Mutating a nanobody against the MGS-like domain of carbamoyl phosphate synthase

Our target is the MGS-like domain of the carbamoyl phosphate synthase large chain from Saccharolobus solfataricus. The site spans helices, neighboring strands and the loops around them, and our binder is a nanobody of 117 residues.

Here is the target: NRIPNKNGIALVYGNKNLDYLKDTADNLTRFGLTVYSISELPLQDIETIDKMKAEELVRAKKVEIIVTDGYLKKFDYNIRRTAVDYNIPIILNGRLGYEVSKAFLNYDSLTFFEISEYGGGI

And here is the starting nanobody: QVQLVESGGGLVQAGGSLRLSCAASGITFSKFNMAWYRQDPGKQRALVARIFHRGYTAYDDSVKGRFTISRDNAKNTVHLQMNSLKPEDTAVYYCNAYNPLDSLDYWGQGTQVTVSS

The two are predicted to dock like this:
């Protein structure tokens, strides 16, 4: 239910629906977030960080939103679990992430952000 | 040592233009979001324009359409083109470099912009 800090971080990564993930990253950047992907799952023209650094940033509550796609199983489990534990919004579908990011650009408020929270249940 | 050195400030009549420049050293410039902030006497610094490490830009509403921020990663510089200047644009302008991964800010010493009526 938290409104993202426009100067904060977004994580966007995955192995499915890459065009949607890339467009999501671009929209979140236009919204004001600094977007990173994960080294093993790069997106075109998006800077990567390694998985351990991403987990650290999520645990430190420096990440405002996470958008991912693909069935990544144990690869990103710690990221997803930590996001749920700290109530960091996580979207597990690239198409949904794209639609949410468009809504952010069209509104002054972040109300659509809250409707995209669904926990990182494995 | 990180250094941000601003230049290009000065006195200009309303309706005129100035171009601010900021040269950065001691950082991996392409990884930093760069910004220009302004400070009025007795107030906190306020964001004027930001250019993200990927090149996207954001502007305060009061300067949209008049100011343009740009960066040159080859020369480690960021610029603020200030057109159609108004007396209310008078302030000290600061260059800022921020990398969210490290949570460290770097600031220049500031350059004065004065717009006369």
């Amino acid at each position: 239910n938290r409104i993202p800090n426009k100067n904060g971080i977004a994580l966007v990564y995955g192995n499915k629906n890459l065009d949607y993930l890339k467009d999501t990253a671009d929209n979140l950047t236009r919204f004001g977030l600094t977007v990173y992907s994960i080294s093993e799952l790069p997106l075109q023209d998006i800077e990567t960080i390694d998985k351990m650094k991403a987990e650290e940033l999520v645990r430190a509550k420096k990440v405002e939103i996470i958008v991912t796609d693909g069935y990544l199983k144990k690869f990103d489990y710690n990221i997803r679990r930590t996001a749920v534990d700290y109530n960091i919004p996580i979207i597990l579908n690239g198409r949904l992430g794209y639609e949410v990011s468009k809504a952010f650009l069209n509104y002054d408020s972040l109300t659509f952000f809250e409707i995209s929270e669904y926990g990182g249940g494995i | 040592q990180v250094q941000l050195v601003e230049s290009g400030g000065g006195l200009v009549q309303a309706g005129g233009s100035l171009r601010l420049s900021c040269a950065a050293s001691g950082i991996t410039f392409s990884k930093f979001n760069m910004a220009w902030y302004r400070q009025d006497p007795g107030k906190q610094r306020a964001l004027v324009a930001r250019i993200f490490h990927r090149g996207y830009t954001a502007y305060d509403d009061s300067v949209k359409g008049r100011f343009t921020i740009s960066r040159d990663n080859a020369k480690n510089t960021v610029h603020l083109q200030m057109n159609s200047l108004k007396p209310e644009d008078t302030a000290v302008y600061y260059c800022n470099a921020y990398n969210p991964l490290d949570s460290l800010d770097y600031w220049g010493q500031g350059t004065q912009v004065t717009v006369s009526s």

Numbering runs sequentially along each chain, without an antibody scheme. Nothing here is measured in a lab: structures and outcomes alike are computed.

At the start, the nanobody's CDR2 lies against the target's helix at Asp26, Thr29 and Arg30. CDR1 reaches the strand at Thr34, and CDR3 covers the target's Ile9, Tyr36 and Ile49. Each variant mutates the best design so far and is compared with it.

We begin with R50F in CDR2, where the arginine hydrogen-bonds to the target's Asn7. With R50F installed, the nanobody is predicted to be a far inferior binder. It has no reliable placement on the target. A phenyl ring cannot donate that hydrogen bond, which may be part of the reason.

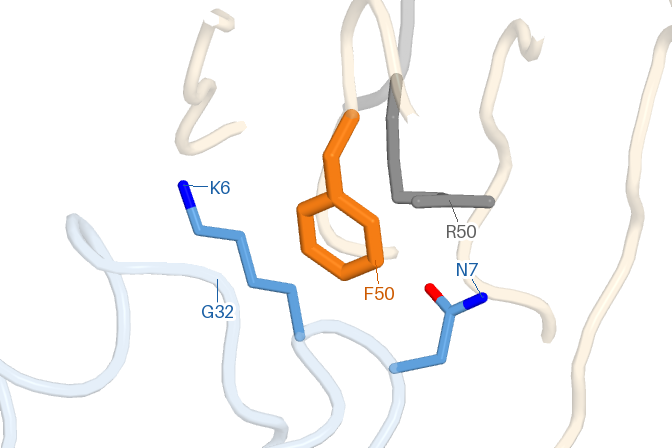
R50F beside the target's Lys6, Asn7 and Gly32, with the old side chain gray, the new one orange and the target's residues blue. Only one of the repeated predictions is pictured each time, with dashes for its possible hydrogen bonds; the text follows the consensus of the predictions, so the two can differ.

Next comes Y98G in CDR3, at a tyrosine that only grazes the target's Asn7. With Y98G applied, binding is expected to be greatly reduced, and the complex becomes uncertain. So faint a contact does not explain this. Perhaps the ring supports the loop, which glycine would leave floppier.

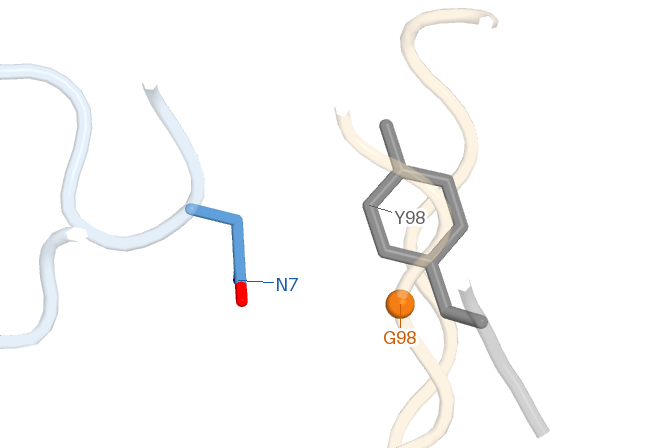
Y98G and the target's Asn7.

Now we pair L101V with S103D in CDR3. The leucine rests against the target's Tyr36 and Ile49, and the serine hydrogen-bonds to its Lys62. Relative to the starting design, this variant is predicted to bind worse, and we get no dependable structure. Valine shortens the reach and aspartate adds a charge, but we cannot separate their effects.

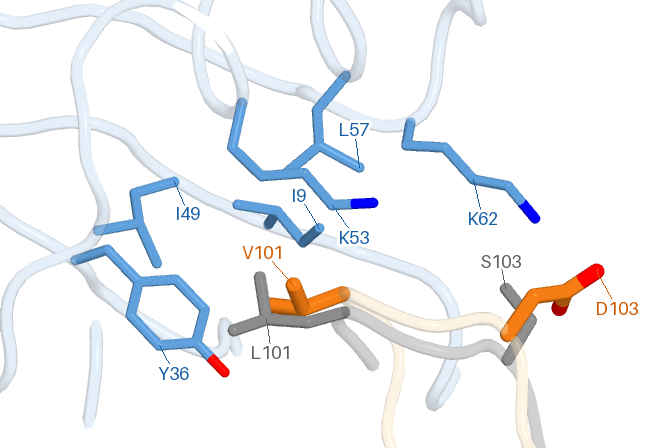
L101V and S103D among the target's Tyr36, Ile49 and Lys62.

Back in CDR2, we try Y56G. This tyrosine hydrogen-bonds to the target's Asp26 and lies across Asp26, Thr29 and Arg30. The mutation shifts predicted binding unfavorably, leaving the nanobody's position unresolved. Glycine gives up both ring and hydroxyl, so it presumably leaves this stretch of helix uncovered.

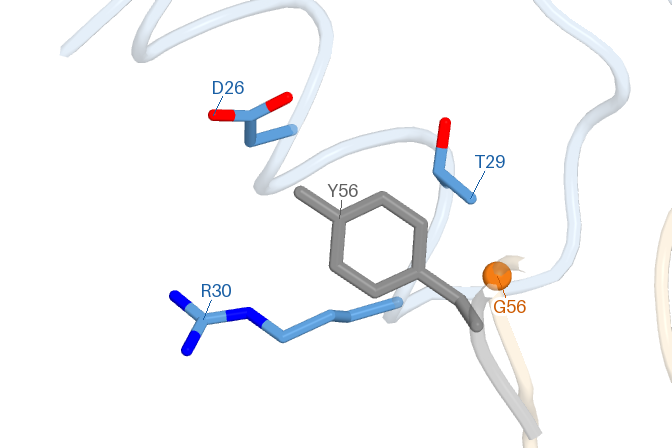
Y56G at the target's Asp26, Thr29 and Arg30.

The next variant combines N33L in CDR1 with N99L in CDR3. The first asparagine hydrogen-bonds to the target's Thr34, and the second just brushes its Tyr36. With both installed, the model predicts a much poorer binder and offers no trustworthy arrangement. Leucine side chains cannot form hydrogen bonds, though either mutation could be responsible.

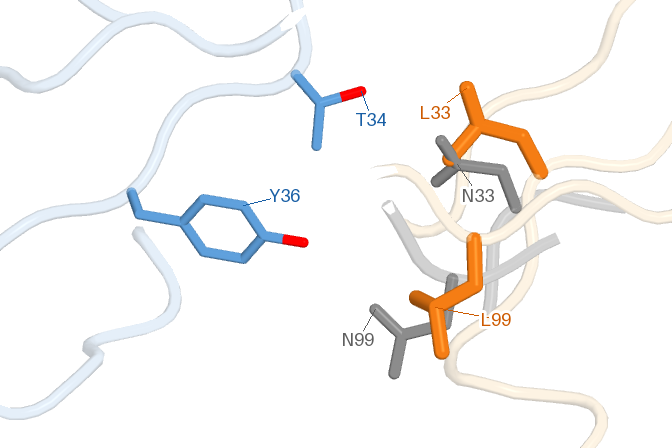
N33L and N99L with the target's Thr34 and Tyr36.

We return to the leucine that sits on the target's Tyr36 and Ile49, this time with L101P. Predicted binding is reduced, and no clear complex emerges. Proline is hydrophobic too, but it constrains the backbone, and directly after the nanobody's Pro100 it may bend the loop away from this patch.

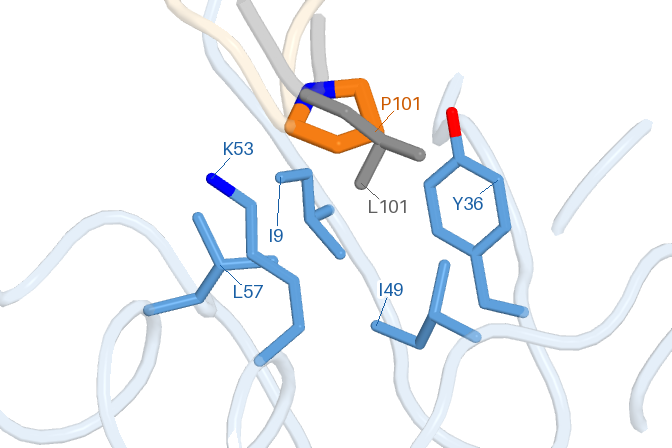
L101P near the target's Ile9, Tyr36 and Ile49.

Now take H53Q in CDR2 with D102Y in CDR3. The histidine hydrogen-bonds to the target's Glu47, while the aspartate has no lasting contact. Relative to the starting design, this variant is predicted to bind far better, and it becomes the best design so far. Glutamine keeps the bond to Glu47, and tyrosine leans on the target's Lys53. The nanobody also shifts, and its Arg54 gains a hydrogen bond to the backbone of the target's Ala25. This new seating may account for the gain, but neither mutation can claim it alone.

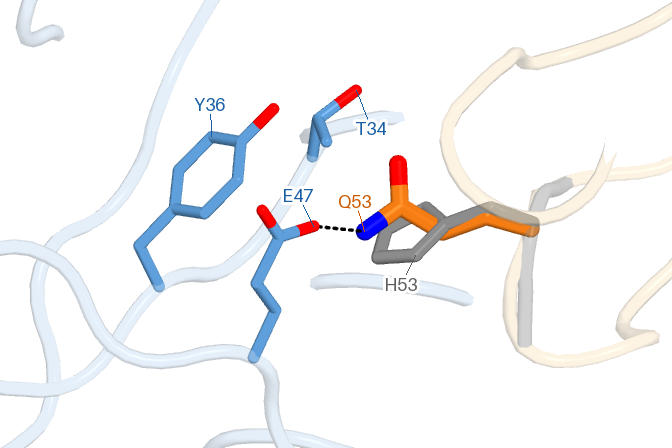
H53Q with the target's Thr34, Tyr36 and Glu47, the earlier binder superimposed on the variant.

On that design we make F52I in CDR2 and N99A in CDR3. The phenylalanine lies on the target's Thr29 and Gly32, and the asparagine skims its Tyr36. Together the mutations shift predicted binding very unfavorably. Isoleucine touches the same two residues, while alanine holds no steady contact. The nanobody moves, and its Leu101 picks up the target's Lys53, but its Lys31, Leu47 and Arg54 lose their links to the target's Glu47, Ile3 and Ala25, respectively. Either isoleucine's branching near the backbone or the loss of the amide could be unseating it.

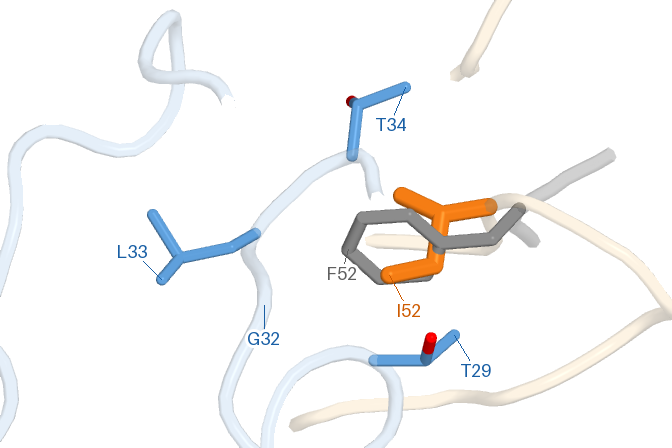
F52I against the target's Thr29, Gly32, Leu33 and Thr34.

In CDR1 we try K31N, where the lysine forms a salt bridge with the target's Glu47. With K31N installed, we have an inferior binder by prediction. Asparagine scarcely reaches the glutamate, and the nanobody's Arg54 loses its bond to the target's Ala25. Both the length and the positive charge of lysine seem useful here.

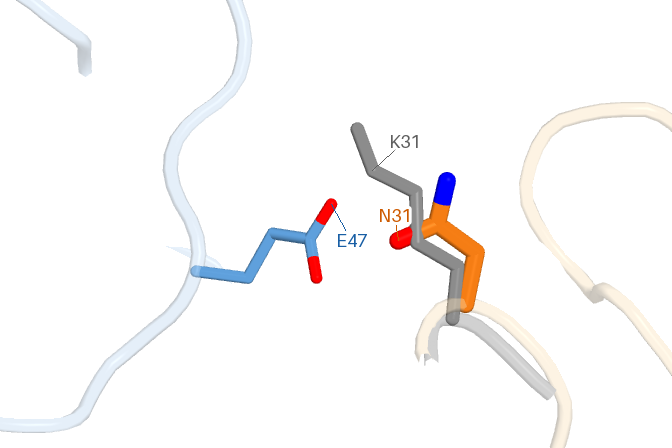
K31N and the target's Glu47.

Next is R50I. In the current arrangement, this arginine makes only glancing contact with the target's Ile3 and Pro4. With R50I applied, binding is expected to fall steeply, and the docking becomes unreliable. Those light contacts do not explain it, but two hydrophobic replacements have now fared badly, suggesting a need for a long, polar side chain.

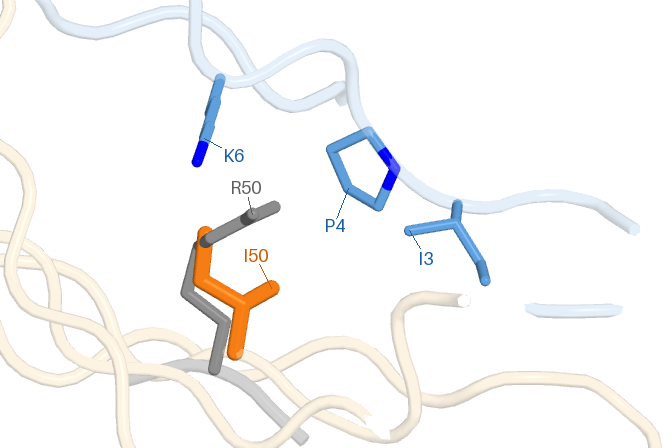
R50I near the target's Ile3, Pro4 and Lys6.

Then we combine Q53P and Y102R. The glutamine hydrogen-bonds to the target's Glu47, and the tyrosine rests on its Lys53. Relative to the best design so far, this variant is expected to bind far worse, with no settled structure. Proline removes a hydrogen-bonding side chain and may distort CDR2, while arginine brings positive charge toward a lysine. Either could hurt.

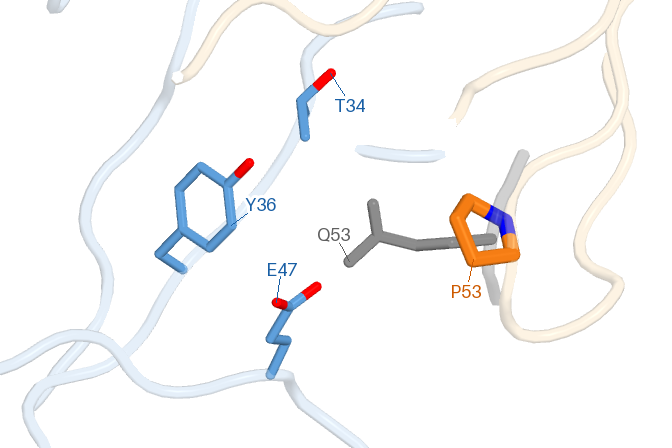
Q53P beside the target's Thr34, Tyr36 and Glu47.

Now consider Y56F. The tyrosine hydrogen-bonds to the target's Asp26 and contacts its Asp26, Thr29, Arg30 and Ile115. Placed in the best design so far, Y56F shifts predicted binding favorably, and we carry it forward. Phenylalanine gives up the hydrogen bond and the Ile115 contact but still covers the three helix residues. Taken with the glycine result, this suggests that the ring is what counts. The hydroxyl may not repay the cost of taking it out of water.

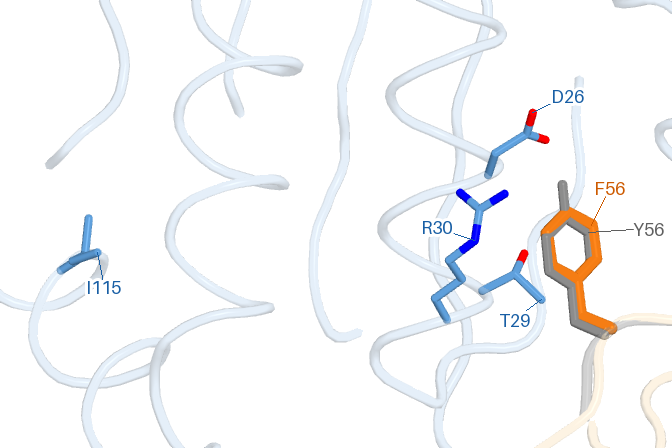
Y56F with the target's Asp26, Thr29, Arg30 and Ile115.

Here is L101V on its own. The leucine now touches the target's Tyr36 and Ile49, and its backbone hydrogen-bonds to the target's Lys53. With valine installed, the nanobody is predicted to be an equivalent binder, so leucine stays. Valine contacts the target's Tyr36, Lys53 and Leu57, while the nanobody's Arg50 loses a bond to the backbone of the target's Pro4. The patch apparently accepts either aliphatic side chain. That casts suspicion on S103D in the earlier pair, although the surrounding design has since changed.

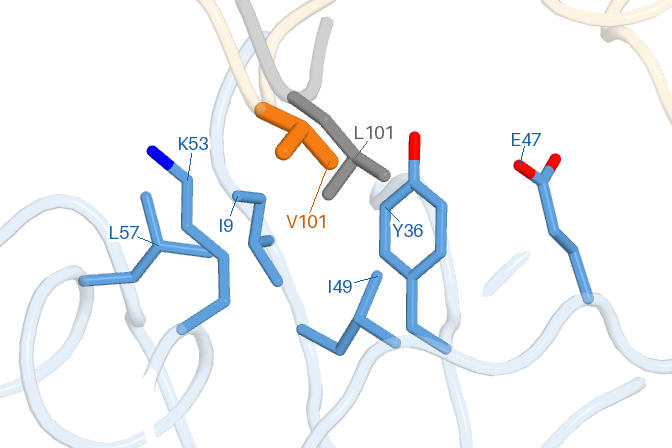
L101V among the target's Tyr36, Ile49, Lys53 and Leu57.

We move to F56A, at the ring covering the target's Asp26, Thr29 and Arg30. With F56A applied, modelled binding is sharply reduced. Alanine reaches only Thr29, and the nanobody shifts. Its Arg50 trades a bond to the target's Pro4 for one to Asn7, and its Leu47 and Arg54 let go of the target's Ile3 and Ala25. As with glycine, a small residue seems unable to hold this part of the helix.

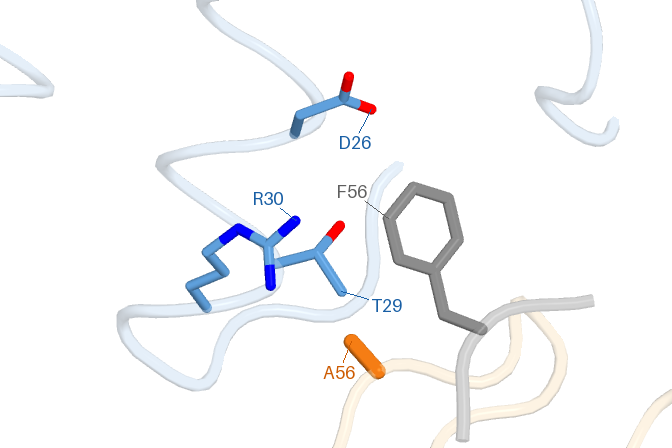
F56A at the target's Asp26, Thr29 and Arg30.

Next comes F52M, where the phenylalanine sits on the target's Thr29 and Gly32. Relative to the best design so far, the F52M variant is predicted to bind better, and we keep it. Methionine touches the same residues, but its neighbors adjust. The nanobody's Arg50 exchanges the backbone of the target's Pro4 for that of Arg30, and its Arg54 settles against the target's Thr29. Its Asn99 gains a hydrogen bond to the target's Tyr36, which its Pro100 stops touching. A flexible, unbranched chain may allow a closer fit than a ring or isoleucine, though isoleucine was never tried alone.

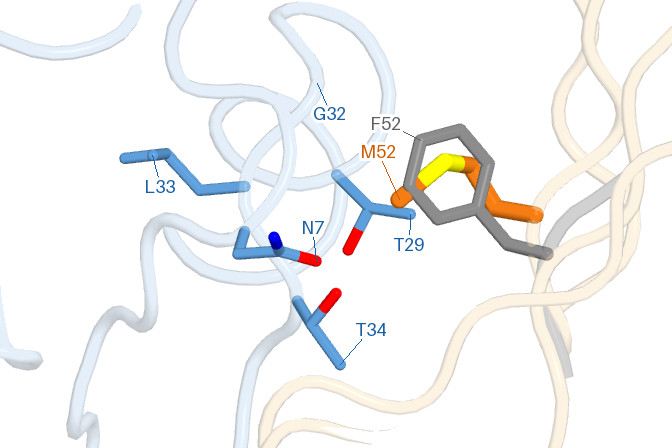
F52M against the target's Thr29, Gly32, Leu33 and Thr34.

Now we make Y102L, at the tyrosine leaning on the target's Lys53. This leaves predicted binding about where it was, and tyrosine stays. Leucine finds no stable partner, and the nanobody's Asn99 loses its bond to the target's Tyr36. Both contacts therefore look dispensable, so the earlier gain from H53Q with D102Y need not have come from the ring.

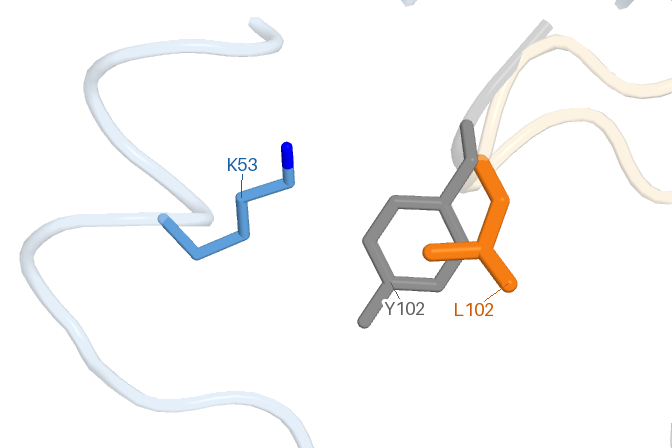
Y102L and the target's Lys53.

In CDR3 we try P100G. The proline nestles against the target's Asn7, Ile9 and Thr34. With P100G installed, the nanobody is expected to be a far weaker binder, and it cannot be placed with any certainty. Glycine removes a compact nonpolar surface and frees the backbone, so both packing and loop shape may suffer.

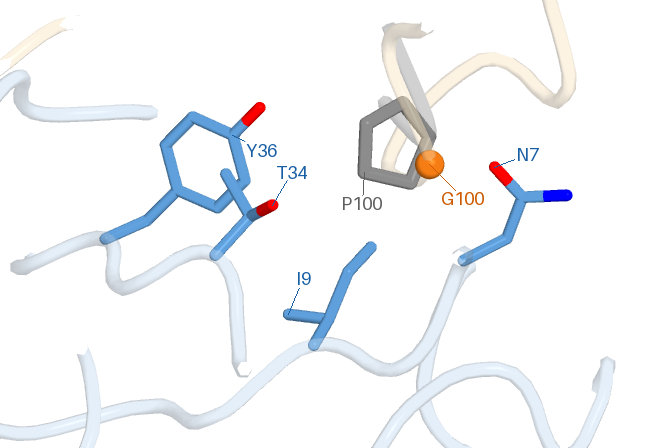
P100G with the target's Asn7, Ile9, Thr34 and Tyr36, the variant superimposed on the earlier design.

Then comes R54M in CDR2. This arginine forms a salt bridge with the target's Asp26 and hydrogen-bonds to its Thr29 and the backbones of Ala25 and Asp45. It also lies against the target's Thr29 and Ile46, close to the like charge of Lys22. With R54M applied, predicted binding is reduced. Methionine keeps the packing but none of the polar bonds, which seem to outweigh any repulsion from Lys22.

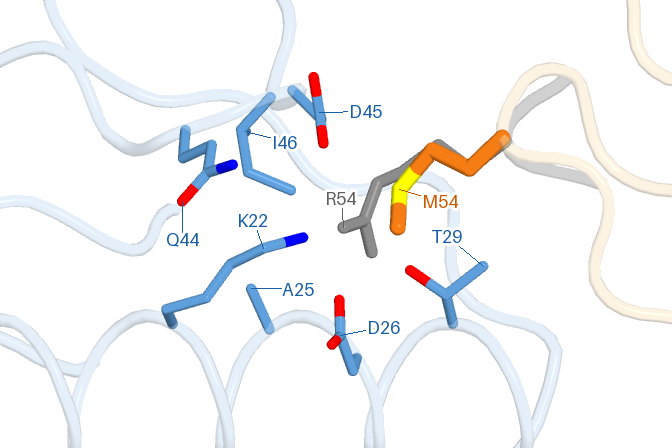
R54M among the target's Lys22, Ala25, Asp26, Thr29, Asp45 and Ile46.

We also pair N96S with P100T. The asparagine, at the base of CDR3, hydrogen-bonds to the target's Lys6, and the proline sits on its Asn7, Ile9 and Thr34. Relative to the best design so far, this variant is predicted to bind far worse, and its structure is uncertain. Losing proline would fit the glycine result, but serine may also be too short to reach Lys6.

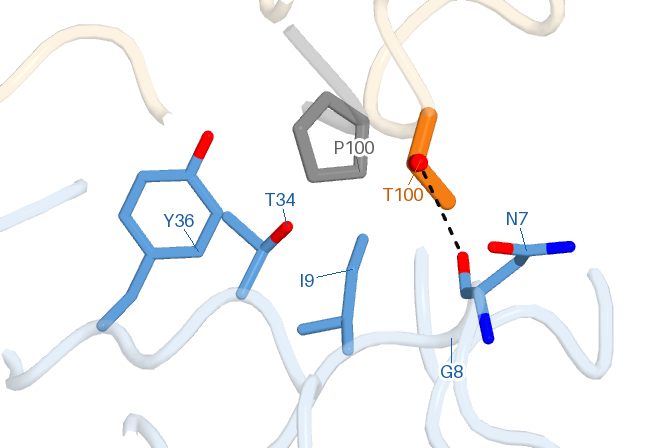
P100T near the target's Asn7, Ile9, Thr34 and Tyr36.

The best design overall carries F52M, H53Q, Y56F and D102Y. It is predicted to bind far better than the start, and its modelled interface is a confident one.

Here is its sequence: QVQLVESGGGLVQAGGSLRLSCAASGITFSKFNMAWYRQDPGKQRALVARIMQRGFTAYDDSVKGRFTISRDNAKNTVHLQMNSLKPEDTAVYYCNAYNPLYSLDYWGQGTQVTVSS

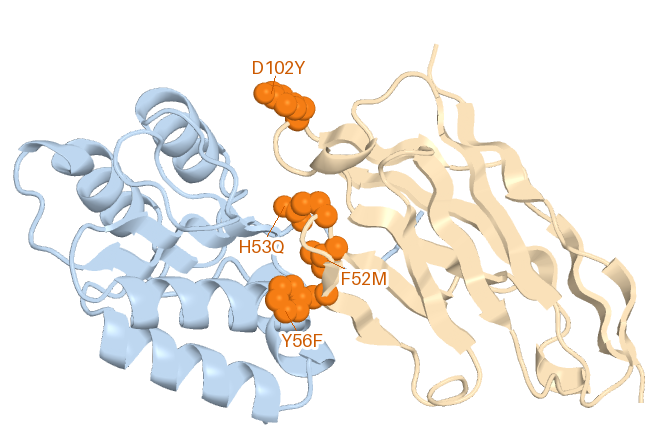
The whole final complex, with the target pale blue, the binder pale orange and the side chains that differ from the start as orange spheres.

So what does this target want? Along its helix, the predictions favor a nanobody with an aromatic ring at 56, preferably phenylalanine, and a flexible methionine at 52. They favor arginine at 54, bonding to the target's Asp26 and nearby backbone, arginine at 50, which ends up bonded to the backbones of the target's Arg30 and Phe31, and lysine at 31, opposite the target's Glu47.

In CDR3, they favor proline at 100 over the target's Ile9 and Thr34, leucine or valine at 101 against its Tyr36, and tyrosine at 98, which finally rests on its Lys6. Position 102 accepts tyrosine or leucine. The nanobody's Gln53, Asn33, Asn96, Asn99 and Ser103 are sensible to keep, though each was changed only alongside another mutation.

The predictions discourage small residues at 56, glycine at 98 or 100, proline at 101, and giving up the positive side chains at 31, 50 and 54.